# Fitting a helical minibinder to a putative pre-16S rRNA nuclease

An arginine extends from a strand of our target, a putative pre-16S rRNA nuclease, into a site that also includes a leucine- and threonine-bearing loop and a helix carrying glutamate and tryptophan. A 76-residue minibinder lays two helices across this surface.

Target sequence: MPTYLGFDHGEKRVGVALGDDLTGSARPLPALADGDWTAVERLIREWRPAALIVGLPLNEDGGEQRATTAARRFAAQLTQRYGLPVHQVDERYSSRAADDALREARSSGRMNRRVRKGDRDAHSARVILEQWLAGDV

Starting binder: PSLRYRRLRAFFRGVIAAKNDFFDRMEGELRRSGASPEAVEANRALHRGADKPLLAVMATSLKAVRRLDAEERRRQ

Backbone model:
């Protein structure tokens, strides 16, 4: 069963998502504490994902920042510990898509006042995973 | 993919969305009512328990439609 786990690595928390490649749908799972490899292993045993996806928080110009280095280390640990394919995904693309959706919603003036809730997930593990599954990144 | 395949996949995307909305709303109701962390975790466990059967039914159903599409192509 082709399932996938997505990760949005942060300083204190790691965002997690579960997805499938049959529909390209993903949903958030509860976040993990950074460095909680027991919890990561439990997810991998439970879902037996075909691959792991990790977001890379690059600067707008494609430059690296401290968060980028931490995300790369997290991805390297996933590879070393579990031996599954790990794909690193440029988060700039997902942020731009979320920003574009917000600008379009605002141009109408009164459409979707509740669109603001959706933009909270611009860098979420779910958004990263859905974009990877769709082949956008 | 055939029209019937695409329609079934769209149906399953809708079912997945409805399931996720149901459990998200349940968590919201539990938190608003002051439910314990254990009650919230139990709801999350039920959500996880629903994921696998749905994925299995979906994979089986879409595979079956792909077989029917392939058979129809061979007759034409």

Every structure here, and every verdict on whether binding rises, falls or holds, comes from computation rather than measurement. Each step mutates the incumbent, the best design so far. Residues belong to the binder unless marked as the target's.

## The loop and the strand arginine

Q: Phe12, in helix 1, only grazes target Thr23. What does Phe12Leu do?

A: Predicted affinity is lower, and no reliable pose emerges. So faint a contact does not explain the loss.

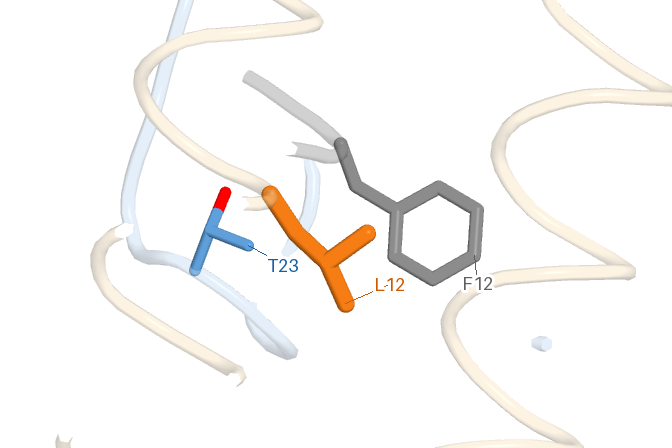
Phe12Leu beside target Thr23, with the old side chain gray, the new one orange and target residues blue. These views use one predicted model apiece and draw its polar contacts as dashes; a bond that most other predictions lack is treated as absent in the text.

Q: Arg13 rests on target Thr23, hydrogen-bonding to its backbone and to target Ser25. How does Arg13Tyr fare?

A: It is predicted to bind far worse and cannot be placed confidently. A broad, rigid ring may fit poorly against this loop.

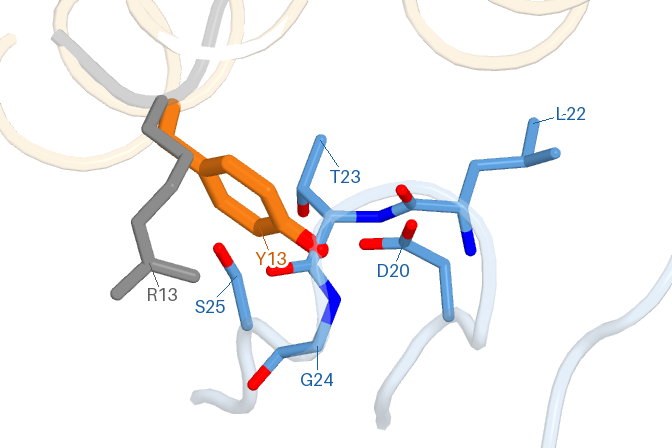
Arg13Tyr overlaid on the earlier pose, near target Thr23, Gly24 and Ser25.

Q: His47, in helix 2, lies against target Arg27 and hydrogen-bonds to it. What follows from His47Glu?

A: Predicted affinity is lower, with the pose uncertain. Opposite charge apparently cannot replace the ring's packing and hydrogen-bond geometry.

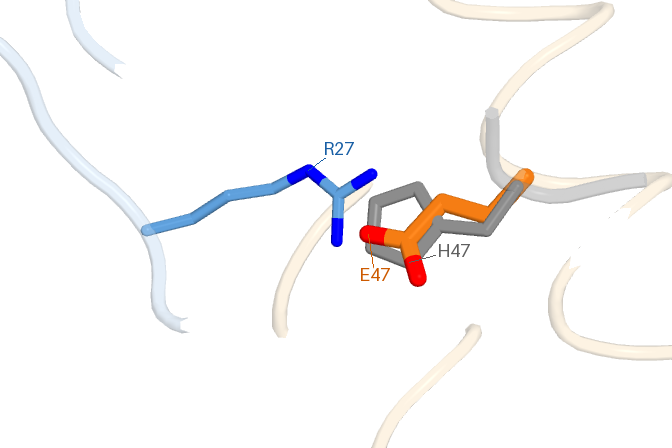
His47Glu overlaid on the earlier pose, beside target Arg27.

## The interface rim and beyond

Q: Ser61 makes no lasting contact with the target. Does Ser61Leu matter?

A: Predicted affinity is much higher, and this becomes the incumbent. Leucine makes no lasting contact either, but among other shifts Arg9 gains hydrogen bonds to the backbone of target Leu22 and Thr23. Leucine favors helices more than serine does and may steady helix 2.

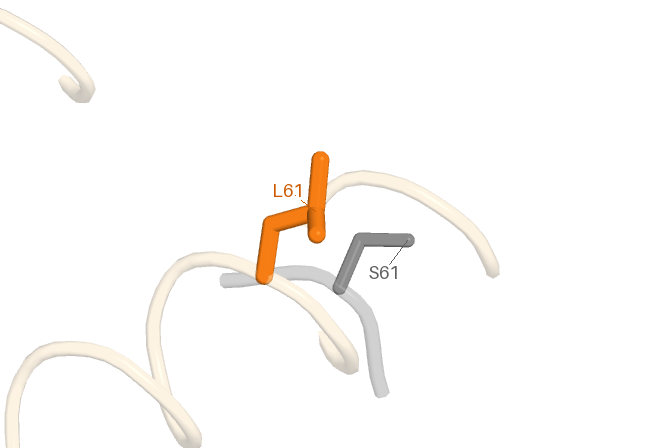
Ser61Leu, with no target residue near enough to draw.

Q: Glu29 also lacks a steady partner on the target. What about Glu29Leu?

A: Predicted affinity is about the same, so the incumbent stays. The leucine finds no partner either.

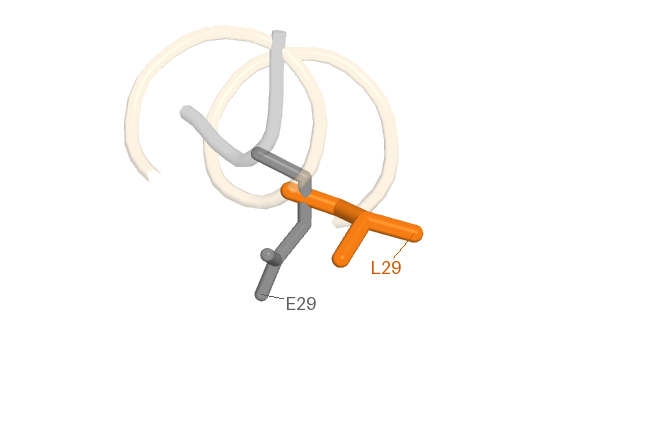
Glu29Leu, with no target residue within drawing range.

Q: Asn20 leans on target Arg27, while Leu62 brushes target Leu22. What happens with Asn20Arg/Leu62Arg?

A: The variant is predicted to bind much worse and has no dependable pose. Repulsion between Arg20 and target Arg27 is plausible, but either mutation could be responsible.

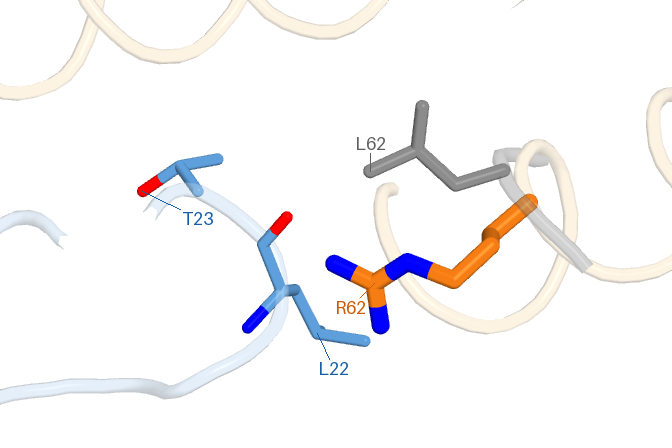
Leu62Arg overlaid on the earlier pose, near target Leu22 and Thr23.

Q: Ala18, in helix 1, has no persistent target contact. How does Ala18Met compare?

A: It is predicted to bind better and joins Ser61Leu in the incumbent. Methionine does not engage the target either, so contacts leave the gain unexplained.

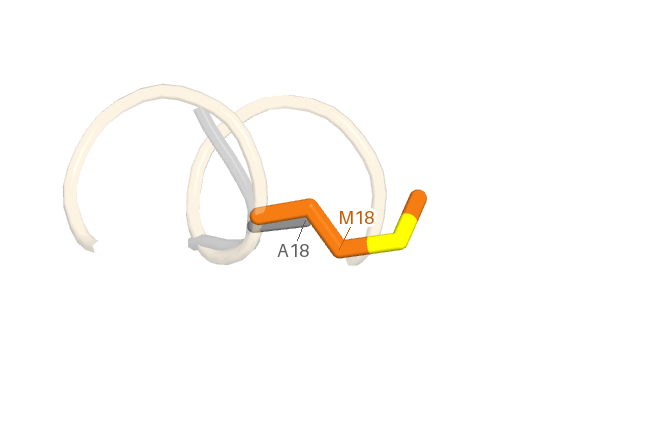
Ala18Met, with no target residue close enough to show.

## The faces of the two helices

Q: Phe12 still just reaches target Thr23. What does Phe12Leu do in this incumbent?

A: Predicted affinity is far lower. Leucine keeps the faint contact, but Lys52 trades its salt bridge to target Glu46 for a backbone hydrogen bond, and Met58 leaves target Leu22. The ring may help hold the binder's helices in position.

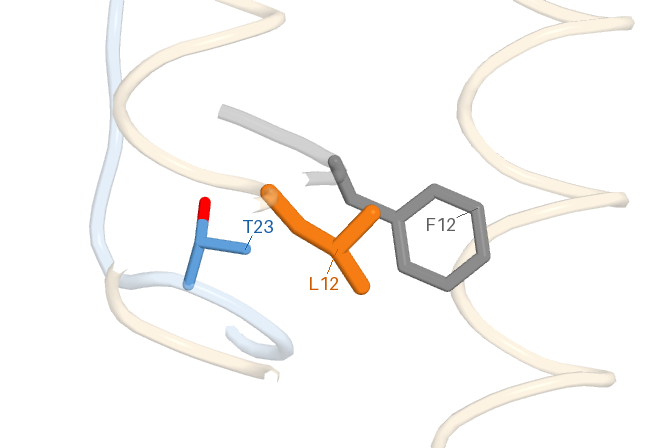
Phe12Leu next to target Thr23.

Q: Asn20 sits against target Arg27. What comes of Asn20Asp?

A: This step is predicted to bind far worse, without a trustworthy pose. Aspartate is nearly asparagine's shape, which suggests that the neutral amide matters, even beside an arginine.

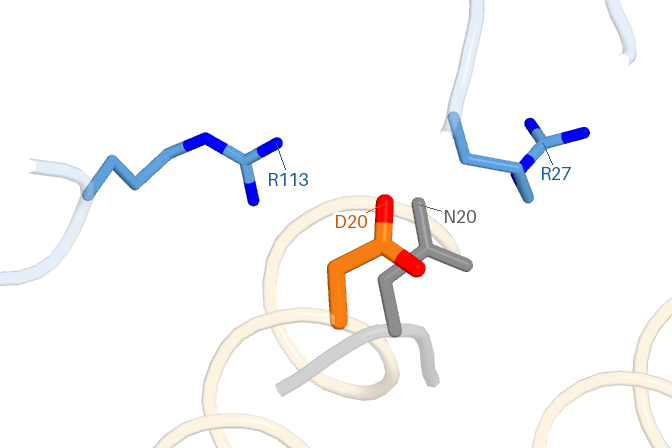
Asn20Asp with target Arg27 and Arg113.

Q: Leu55, in helix 2, nestles against target Thr3 and Asp20. How does Leu55Tyr turn out?

A: Predicted affinity is much lower. Tyrosine reaches target Met1 and hydrogen-bonds to target Asp20, yet Arg9 loses its hydrogen bonds to the loop. The larger ring may gain local contacts while disturbing the overall fit.

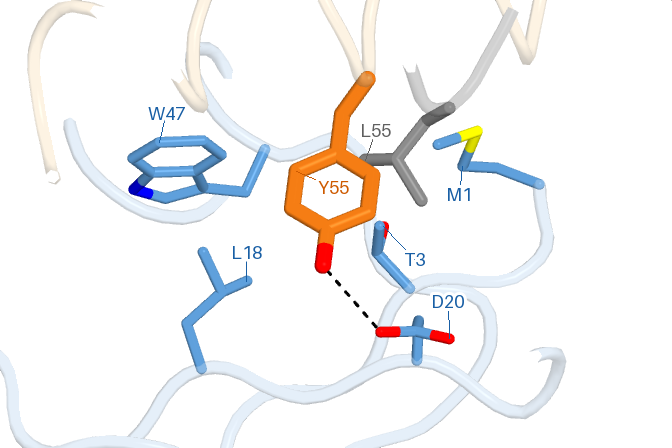
Leu55Tyr among target Met1, Thr3, Asp20 and Trp47.

Q: Ile16 presses on target Thr23 and Ser25, while Pro53 has no steady target contact. What does Ile16Thr/Pro53Ala bring?

A: Predicted affinity is higher, and both mutations are kept. Thr16 only skims those residues and Ala53 gains no partner, while Tyr5, Leu8 and Arg9 settle onto target Leu22. Removing proline may regularize helix 2, but neither mutation is tested alone.

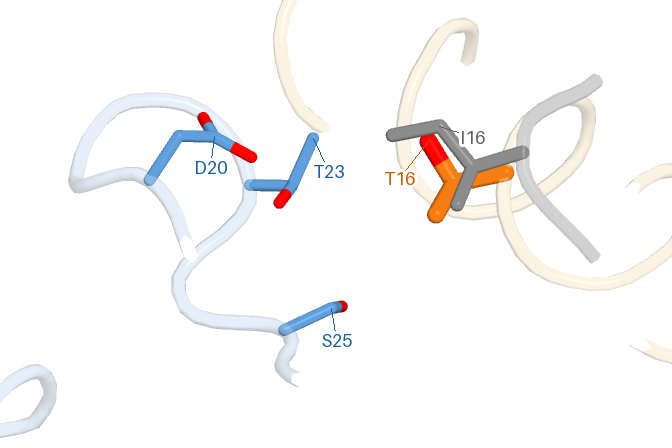
Ile16Thr near target Asp20, Thr23 and Ser25.

Q: Ala59 touches target Met1. Does Ala59Asn change anything?

A: It is predicted to bind about equally well and is not kept. Asparagine adds a hydrogen bond to the backbone of target Met1, perhaps only repaying the cost of shedding water.

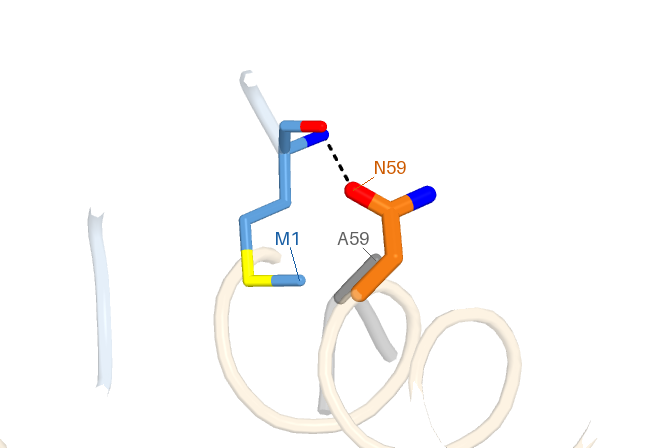
Ala59Asn beside target Met1.

Q: Tyr5 rests on target Leu22, while Asp51 forms a salt bridge with target Arg27 and touches target Trp47. What about Tyr5Lys/Asp51Arg?

A: Predicted affinity is far lower, and the pose is unresolved. Reversing the charge facing target Arg27 is a likely cause, though losing the tyrosine may contribute.

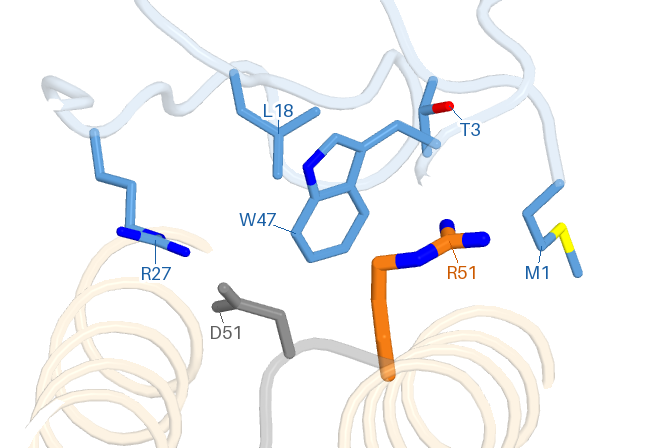
Asp51Arg near target Leu18, Arg27 and Trp47.

Q: Phe12 grazes target Leu22 and Thr23, and Leu55 meets target Met1, Thr3 and Asp20. How does Phe12Pro/Leu55Val fare?

A: It is predicted to bind much worse. Both new side chains make only glancing contact, and Tyr5 and Leu8 leave target Leu22. Proline may distort helix 1, but this step cannot separate the mutations.

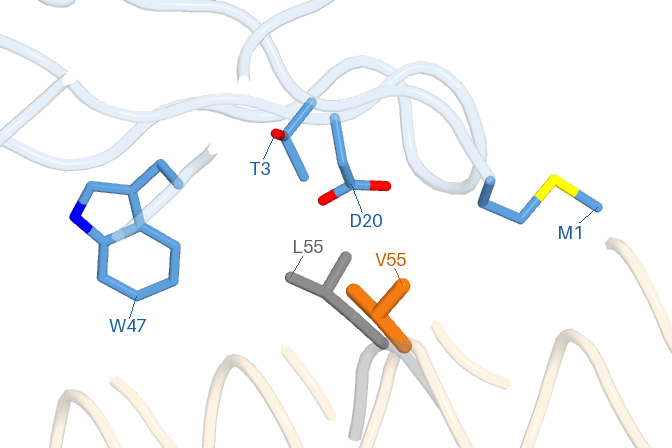
Leu55Val, from the paired mutation, near target Met1, Thr3, Asp20 and Trp47.

Q: With Leu55 again on target Met1, Thr3 and Asp20, what does Leu55Val do alone?

A: Predicted affinity is essentially unchanged, and the incumbent stays. Valine lies against target Pro2 and Thr3, so a smaller aliphatic group seems adequate. That points to Phe12Pro as the main problem in the previous step, although Tyr5 and Leu8 leave target Leu22 here too.

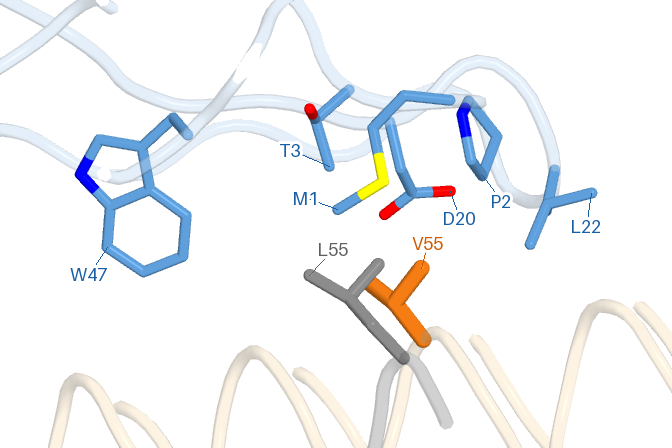
Leu55Val among target Met1, Pro2, Thr3 and Asp20.

Q: His47 retains its packing and hydrogen bond with target Arg27. What follows from His47Asp?

A: Predicted affinity is much lower. Aspartate holds no steady contact, the binder shifts, and Arg48 loses its salt bridge to target Glu46. As with glutamate, an acid seems a poor substitute for the ring.

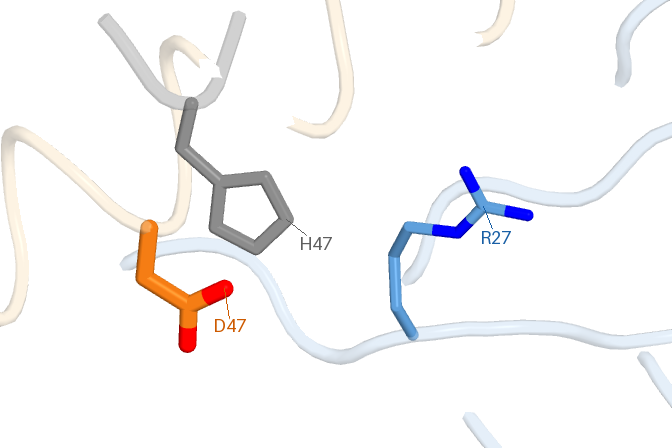
His47Asp with target Arg27.

## The binder's arginines

Q: Arg7, early in helix 1, has no regular target contact. What does Arg7Leu do?

A: Predicted binding holds level, so it is not adopted. Leucine stays clear of the target, while Arg9 regains its hydrogen bonds to the loop without evident benefit.

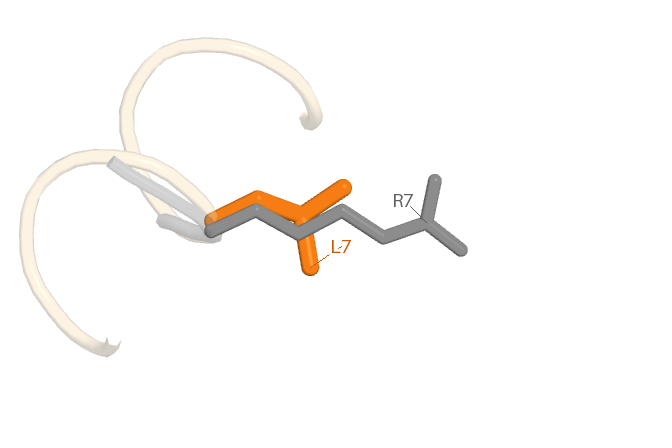
Arg7Leu, with no target residue near enough to appear.

Q: Met18 lacks a steady target contact, and Arg44 lies on target Pro30. How does Met18Ile/Arg44Gln compare?

A: Predicted affinity is about the same, and neither is kept. Ile18 has no partner and Gln44 merely brushes target Pro30, suggesting that close packing there is dispensable.

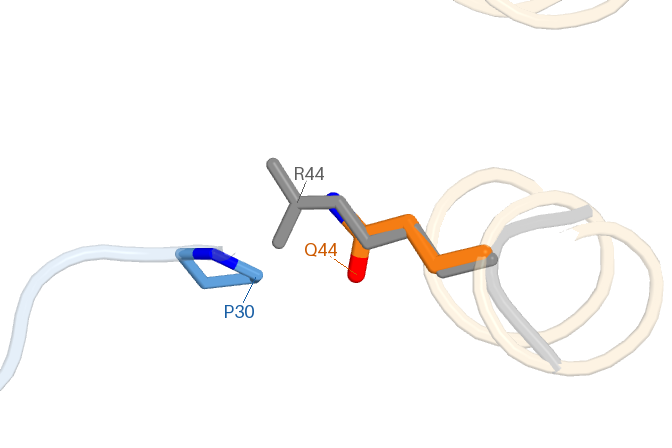
Arg44Gln beside target Pro30.

Q: Arg13 still touches target Thr23 and hydrogen-bonds to its backbone. What happens with Arg13Leu?

A: It is predicted to bind about as well, leaving the incumbent in place. Leucine keeps the packing without the hydrogen bond. Tyrosine's earlier loss may therefore reflect shape, although the surrounding design has since changed.

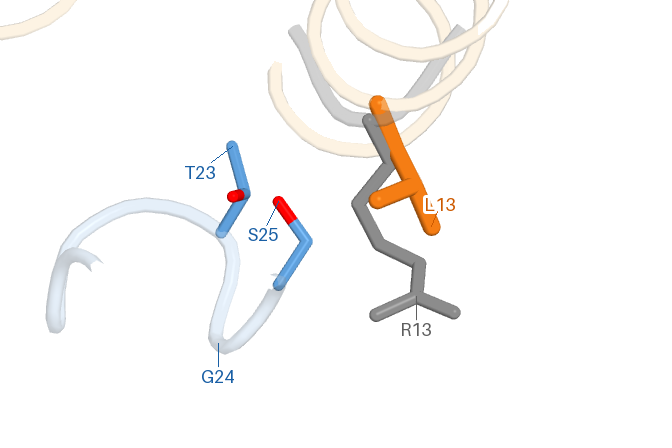
Arg13Leu near target Thr23, Gly24 and Ser25.

## The whole interface

The best design carries Ile16Thr/Ala18Met/Pro53Ala/Ser61Leu. It is predicted to bind far better than the start, with a confidently modelled interface.

Final binder: PSLRYRRLRAFFRGVTAMKNDFFDRMEGELRRSGASPEAVEANRALHRGADKALLAVMATLLKAVRRLDAEERRRQ

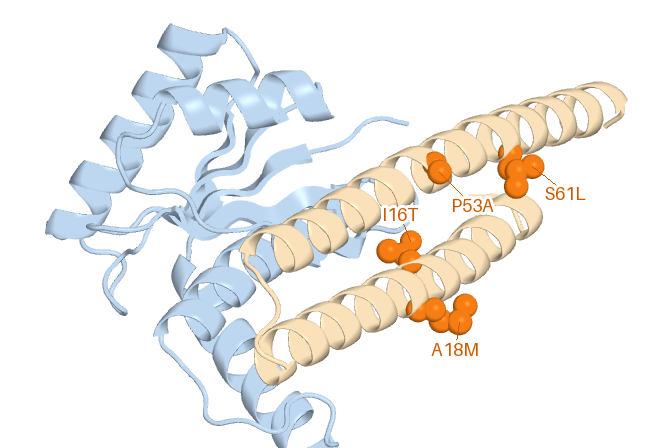
The final complex, with the target pale blue, the binder pale orange and side chains changed from the start as orange spheres.

Around target Arg27, the predictions favor a neutral amide at binder position 20, histidine at 47 and, less certainly, aspartate at 51. Basic Arg48 and Lys52 pair with target Glu46 and cover target Trp47. Position 55 suits a modest aliphatic side chain near the target's N-terminus, where Met58, Ala59 and Leu62 meet target Met1. Along the loop, Tyr5, Leu8 and Arg9 contact target Leu22, while arginine or leucine at 13 serves against target Thr23.

The predictions also favor keeping Phe12 and placing helix-friendly residues outside the contact surface. They disfavor acids at 20 or 47, tyrosine at 13 or 55, proline at 12 and probably positive charge at 51. An added hydrogen bond alone is no assurance of higher predicted affinity.